Engineer: This site on a DUF3301 domain-containing protein from Gammaproteobacteria mixes acidic, basic and greasy side chains across helix and strand. How can an antibody Fv cover the greasy parts while giving the charges suitable partners?

The target is: MNEVLLFSLTIAIIAYWWYGTQCRETAIIEAKRLCGLDGLQFLDQTVELTKQWPSRNKHGSVCYCRSYTFEFTTTGEQRYQGRILIISGKIVKSDLDVYRIEY

The starting design is: VH: EVQLVQSGGGLVKPGGSLRLSCAASGITFSKYYLSWVRQAPGKGLEWVSVISDKGATHYADSVKGRFTISRDNSKNTLYLQMNSLRAEDTAVYYCARSKDSYYSGSGLDYWGQGTLVTVSS VL: DIQMTQSPSSLSASVGDRVTITCRASQSILNYLNWYQQKPGKAPKLLIYAADELESGVPSRFSGSGSETEFTLTISSLHPDDFATYYCQQYVNSPQLTFGQGTKVEIK

Predicted complex (target, then binder):
């Protein structure tokens, strides 16, 4: 009985870690895309999970939400933030803070 | 009613120049990415250029250095200056607006009627 | 550069048939794929964005699926109005956009 519970918990922990790794890679790709569109310099080591929570999708099924932040620069002096929302492994929303281009 | 009205096409000799215009009514360009996409006769779609809401420009390798995209938000108009035209630039050119400048999954949701550019001796 | 390959290049089907068009990417593009419909002499029309999200005003018989490298557009029951050429388009490495070569759907 206890051994079955420990095995199931171990599998759940591995699945959680794997899902988190995949979500972070997805967030990095989206951050690169957003920065590329505006000619911004993405700071790739700055991608951080800031919030995660359960929710329900439009069909009533439970889904898991994750919010990531990342940093970027325009000319290298000022750092700005962007945000990426991932629901069930898919990017749902992303945006950048207001930024200024220094010439 | 939403319309993207294009103008400026025609016949030109190799090495010549043309300027395409795309004017919008019923929707705004000013906070959106704008693109040019072309289609050679009987062929598929090919991306040409994009300009961001802040004026950043990008070009396909096949047109880099020859074409210049620009916008005039006060006139709600998109332009494509085409120089050093080649026979392979012969196509119908479409202007298009993106759904959202920052939203993942953004596609080109409004298109002009298309303008034929023919480059021939 | 990311290559986008559609299959089939063309197909013929009867009204009411289920039609499936495949788009394959040369590398992972996550879900960064749009589908467009183009009728002869007209500009393309956006059908599906983000691989599986239906654009407003598009009939529910259209659906998209897939991720990573293989994507499908499905028309559950073909209508006479669905005679057109369909294009997939990736945007994972924006600002570069790549279209597939197109799939022509002919109604018998």
């Amino acid at each position: 009985m206890n051994e079955v519970l420990l095995f199931s918990l171990t599998i759940a922990i591995i699945a959680y870690w794997w899902y988190g790794t995949q979500c972070r890679e997805t967030a990095i790709i989206e951050a690169k895309r957003l920065c590329g569109l505006d000619g911004l310099q993405f700071l790739d080591q700055t991608v951080e999970l800031t919030k995660q929570w359960p929710s329900r999708n439009k069909h009533g099924s439970v889904c898991y939400c994750r919010s990531y932040t990342f940093e970027f620069t325009t000319t290298g002096e000022q750092r700005y933030q962007g945000r990426i929302l991932i629901i069930s492994g898919k990017i749902v929303k992303s945006d950048l803070d207001v930024y200024r281009i220094e010439y | 009613e939403v319309q993207l009205v294009q103008s400026g096409g025609g016949l030109v000799k190799p090495g010549g120049s043309l300027r395409l215009s795309c004017a919008a009514s019923g929707i705004t360009f000013s906070k959106y990415y704008l693109s040019w996409v072309r289609q050679a006769p009987g062929k598929g779609l090919e991306w040409v250029s994009v300009i961001s809401d802040k004026g950043a420009t990008h070009y396909a390798d096949s047109v880099k250095g020859r074409f210049t995209i620009s916008r005039d938000n006060s006139k709600n108009t998109l332009y494509l200056q085409m120089n050093s035209l080649r026979a392979e630039d012969t196509a119908v050119y479409y202007c298009a607006r993106s759904k959202d400048s920052y939203y993942s999954g953004s596609g080109l949701d409004y298109w002009g009627q298309g303008t034929l550019v023919t480059v021939s001796s | 550069d990311i290559q986008m390959t559609q299959s089939p290049s063309s197909l013929s089907a009867s009204v009411g048939d289920r039609v499936t068009i495949t788009c394959r990417a040369s590398q992972s593009i996550l879900n960064y794929l749009n589908w467009y419909q183009q009728k002869p002499g007209k500009a393309p029309k956006l059908l599906i964005y983000a691989a599986d999200e239906l654009e407003s005003g598009v009939p529910s018989r259209f659906s998209g699926s897939g991720s990573e490298t293989e994507f499908t557009l499905t028309i559950s029951s073909l209508h006479p109005d669905d005679f057109a050429t369909y294009y997939c388009q990736q945007y994972v490495n924006s600002p570069q956009l790549t279209f597939g070569q197109g799939t022509k759907v002919e109604i018998k």

Analyst: Every structure and binding effect here comes from computation, not experiment. Numbering runs sequentially along the heavy chain (HC), the light chain (LC) and the target.

Engineer: What happens with HC Y33E plus LC N31G and V92N?

Analyst: They are predicted to destabilize the complex severely, leaving no reliable pose. HC Tyr33 rests against target Leu37 and hydrogen-bonds to Asp38, so glutamate plausibly trades a useful ring for charge repulsion. The LC mutations, at lightly contacting positions, may also contribute.

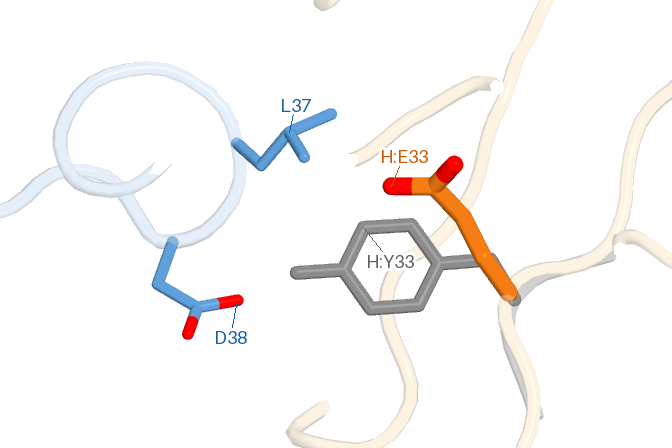
HC Y33E near target Leu37 and Asp38, overlaid on the earlier pose, with the old side chain gray, the new orange and target residues blue. Dashes in these pictures mark polar contacts in a single prediction; the text follows the consensus of the predictions, so the two can differ.

Engineer: And HC Y102I and S104I with LC Y32F?

Analyst: This variant is predicted to bind far worse, and its placement is uncertain. LC Tyr32 lies against target Glu30, Arg33 and Ile91, and phenylalanine lacks the hydroxyl that can bond to Glu30. The HC positions have little contact to lose, though isoleucine could disturb their loop.

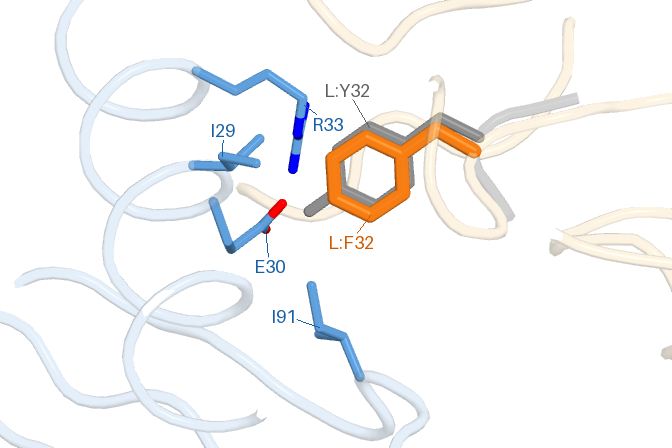
LC Y32F with target Ile29, Glu30, Arg33 and Ile91.

Engineer: How about LC L30S and Y32Q?

Analyst: The pair is predicted to diminish binding sharply, with no trustworthy pose. LC Leu30 covers target Thr26 and Ile29, so replacing both it and the Tyr32 ring with polar groups probably removes too much nonpolar contact.

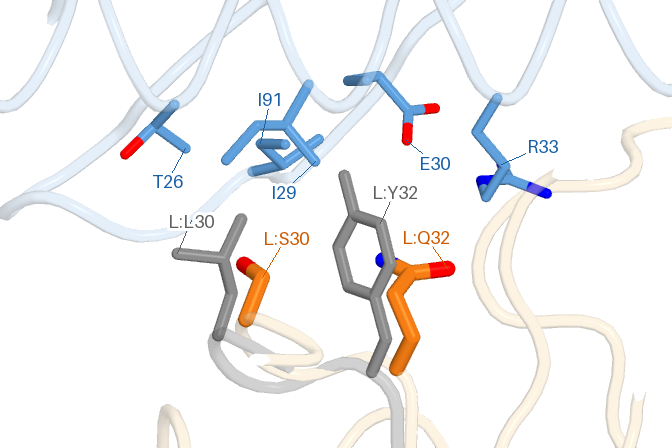
LC L30S and Y32Q, overlaid on the earlier pose, with target Thr26, Ile29, Glu30, Arg33 and Ile91.

Engineer: What does HC Y103M do?

Analyst: Predicted binding is essentially unchanged, so the starting design remains the current lead. Tyrosine only grazes target Arg33 and Ser94. Methionine does likewise and brushes Val92, while HC Ala56 gains contact with Asp38. The ring seems dispensable here.

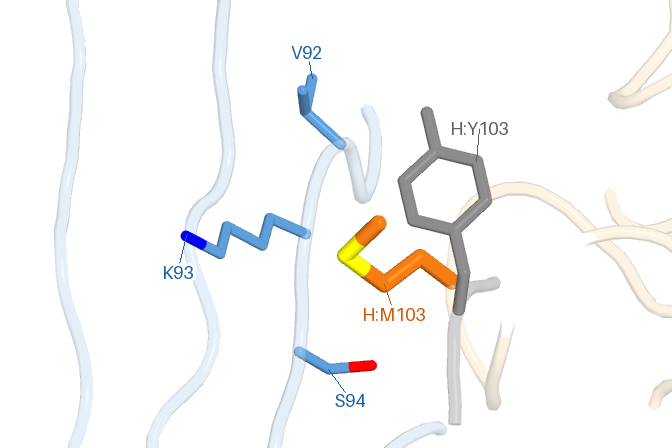
HC Y103M with target Val92, Lys93 and Ser94.

Engineer: And LC S94D?

Analyst: This mutation alone is predicted to destabilize the complex greatly, and no dependable pose emerges. The serine sits against target Arg33 and Leu37. An acid might seem to suit arginine, but burying its charge beside leucine may cost more than pairing returns.

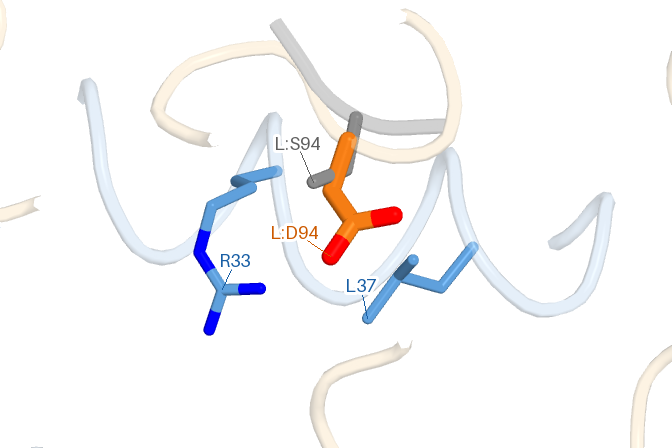
LC S94D with target Arg33 and Leu37.

Engineer: What about HC Y33F with LC N31H and Y32N?

Analyst: The variant is predicted to bind much worse and cannot be placed reliably. HC position 33 loses its hydroxyl near target Asp38, LC position 32 loses its ring, and histidine adds bulk near target Lys90. Any of these could matter.

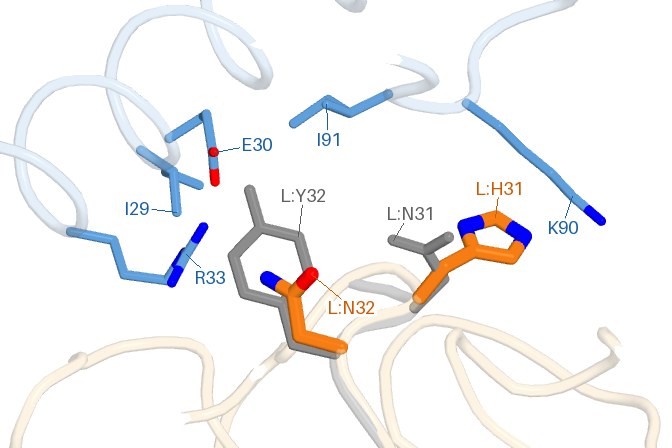
LC N31H and Y32N, overlaid on the earlier pose, with target Ile29, Glu30, Arg33, Lys90 and Ile91.

Engineer: How does LC N31T fare?

Analyst: It is predicted to boost binding and becomes the current lead. Threonine, like asparagine, only skims target Lys90. However, that lysine gains a hydrogen bond from the LC Ala50 backbone and a salt bridge with LC Glu53, suggesting that threonine helps by settling its neighbors.

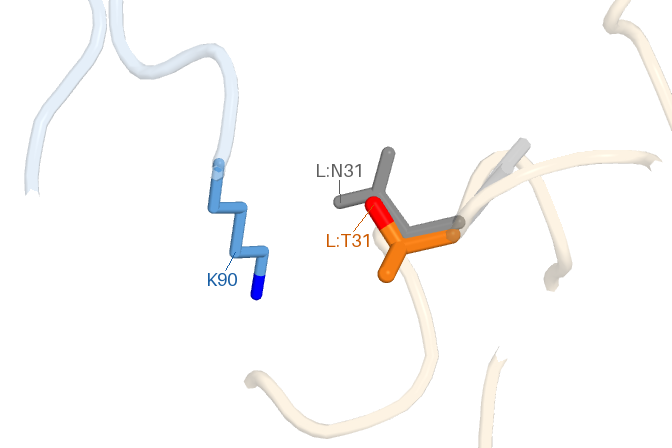
LC N31T with target Lys90.

Engineer: What of HC Y33P and S52F with LC Y91F?

Analyst: Together they are predicted to diminish binding drastically, leaving the pose unresolved. Proline removes the ring against target Leu37, and phenylalanine may crowd Asp38 where serine makes only light contact. LC position 91, against target Arg33, loses its hydroxyl too.

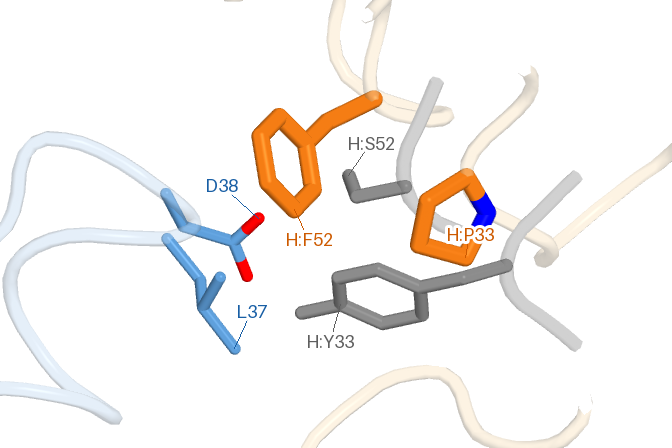
HC Y33P and S52F with target Leu37 and Asp38.

Engineer: And HC A56L and S104L with LC S94H?

Analyst: These are predicted to destabilize the complex heavily, with no convincing pose. In the current lead, HC Ala56 meets target Asp38, the HC Ser104 backbone bonds to Arg33, and LC Ser94 touches Arg33 and Leu37. Enlarging all three may overfill the space.

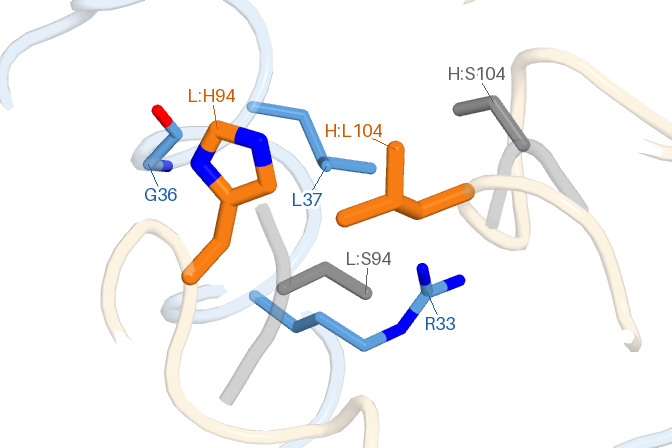
LC S94H and HC S104L with target Arg33, Gly36 and Leu37.

Engineer: What comes of HC S104Q with LC T31Q and Y91D?

Analyst: This variant is predicted to bind worse. LC Gln31 reaches target Lys90 and bonds to the Ile91 backbone, HC Gln104 meets Leu37, and HC Lys54 pairs with Asp38. But the backbone bonds from HC position 104 and LC Ala50 vanish, and LC Asp91 hardly reaches Arg33. Those losses apparently outweigh the gains.

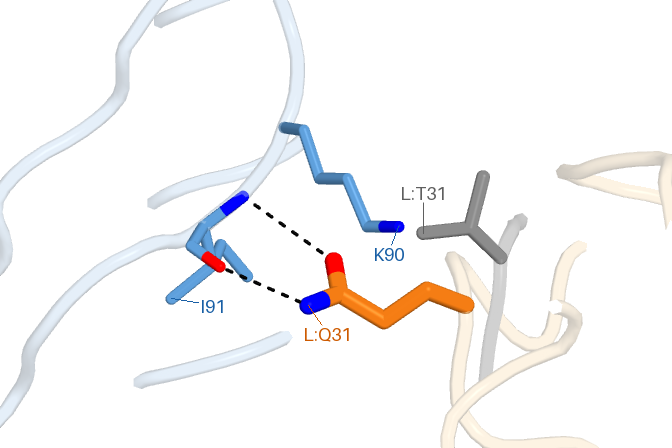
LC T31Q with target Lys90 and Ile91.

Engineer: How about HC S52T and LC E53D?

Analyst: They are predicted to stabilize the complex, and both carry into the current lead. HC Thr52 hydrogen-bonds to target Asp38, which serine merely brushes. LC Asp53 keeps glutamate's salt bridges to target Lys58 and Lys90. The new bond is a plausible cause, though neither mutation appears alone.

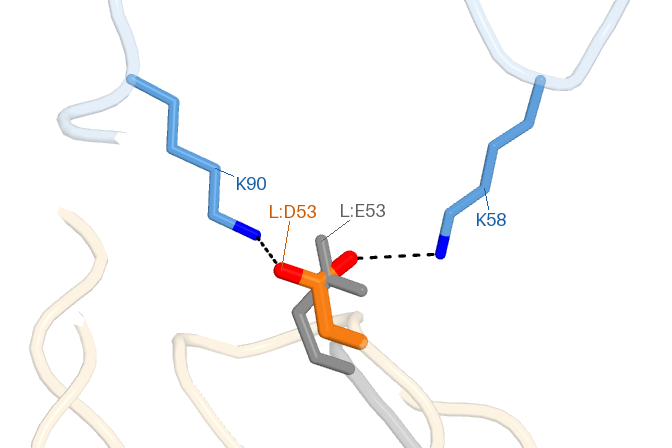
LC E53D with target Lys58 and Lys90.

Engineer: And HC G107A with LC V92L?

Analyst: Predicted binding stays about level, and the current lead stands. HC position 107 has no consistent target contact either way, and LC Leu92 skims target Ile29 and Arg33 just as valine does.

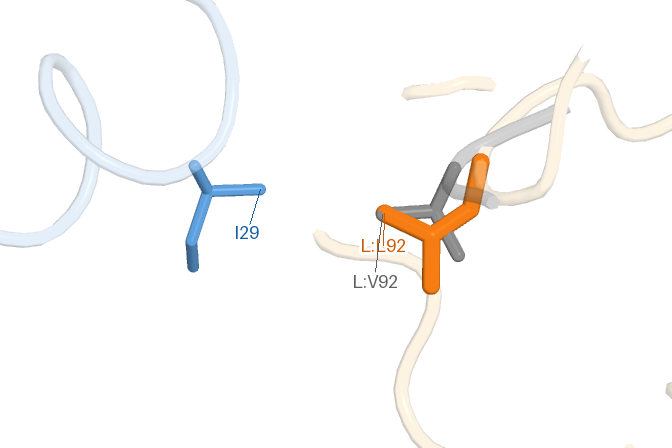
LC V92L with target Ile29.

Engineer: What do HC S101A and LC S94T do?

Analyst: They are predicted to diminish binding. LC Thr94 keeps serine's contacts with target Arg33 and Leu37 and adds a hydrogen bond to the Arg33 backbone, while HC position 101 makes no lasting contact before or after. The contacts do not explain the decline.

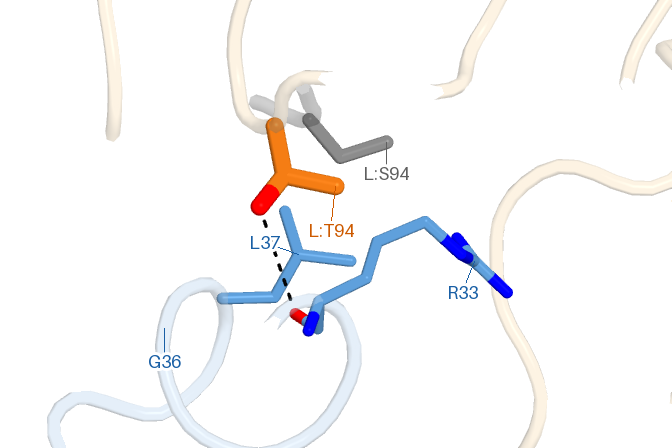
LC S94T with target Arg33, Gly36 and Leu37.

Engineer: How do LC T31E, A50Y and S94E fare?

Analyst: The variant is predicted to bind far worse. LC Glu94 forms a salt bridge with target Arg33, LC Glu31 leans on Lys90, and LC Tyr50 adds contacts with Lys90 and Ile91. LC Asp53, however, loses target Lys58. Burying extra charge may be costly, but the contacts alone hardly account for so large a drop.

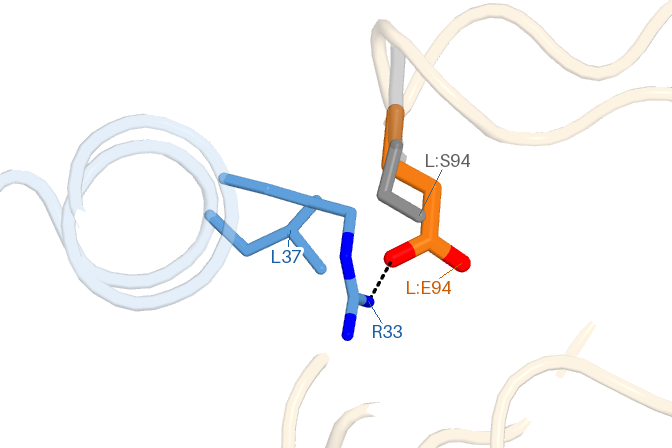
LC S94E with target Arg33 and Leu37.

Engineer: What about HC G107A with LC V92L and P95Q?

Analyst: This combination is predicted to bind better, and all three mutations enter the current lead. The first two keep their contacts and are neutral as a pair, which points to P95Q in this background. Glutamine brushes target Gly36 as well as proline's neighbor Leu37, and LC Ser94 gains a hydrogen bond to Arg33. Removing proline may free the loop to position that serine.

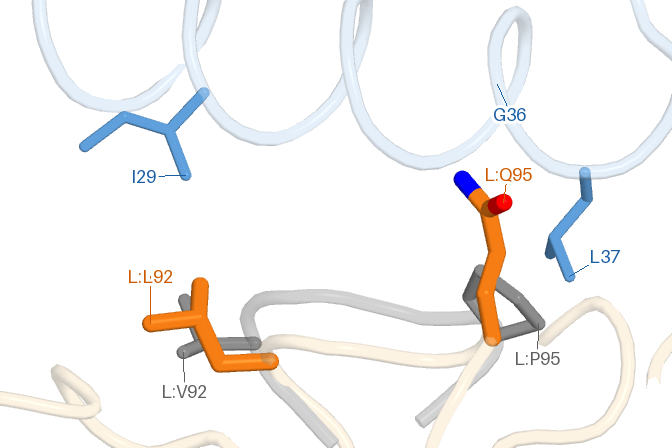
LC V92L and P95Q with target Ile29, Gly36 and Leu37.

Engineer: Which design is best overall?

Analyst: The one carrying HC S52T and G107A with LC N31T, E53D, V92L and P95Q. It is predicted to bind far better than the start, with moderate confidence in the modelled interface.

Its sequence is: VH: EVQLVQSGGGLVKPGGSLRLSCAASGITFSKYYLSWVRQAPGKGLEWVSVITDKGATHYADSVKGRFTISRDNSKNTLYLQMNSLRAEDTAVYYCARSKDSYYSGSALDYWGQGTLVTVSS VL: DIQMTQSPSSLSASVGDRVTITCRASQSILTYLNWYQQKPGKAPKLLIYAADDLESGVPSRFSGSGSETEFTLTISSLHPDDFATYYCQQYLNSQQLTFGQGTKVEIK

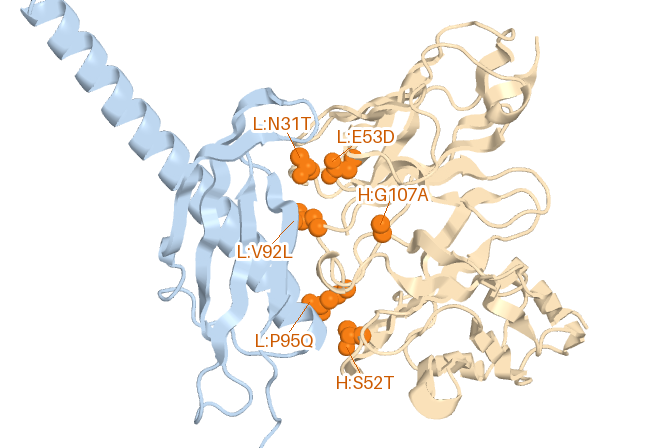
The final complex, with the target pale blue, the binder pale orange and side chains that differ from the start as orange spheres.

Engineer: So what does this target want from a binder?

Analyst: Along the target's helical face, the predictions favor nonpolar cover with well-placed hydroxyls: LC Leu30 on Ile29, LC Tyr32 at Glu30 and Arg33, LC Tyr91 near Arg33, and HC Tyr33 and His58 on Leu37. They favor HC Thr52 bonding to Asp38, and a small LC Ser94, followed by glutamine, bonding to Arg33. Target Lys90 suits the acidic LC Asp52 and Asp53 and the LC Ala50 backbone, with threonine nearby at LC position 31.

The predictions disfavor an acid at LC position 94. They also caution against enlarging that serine, crowding target Asp38 or replacing the interface tyrosines at HC 33, LC 32 and LC 91, although that evidence comes mostly from combined mutations.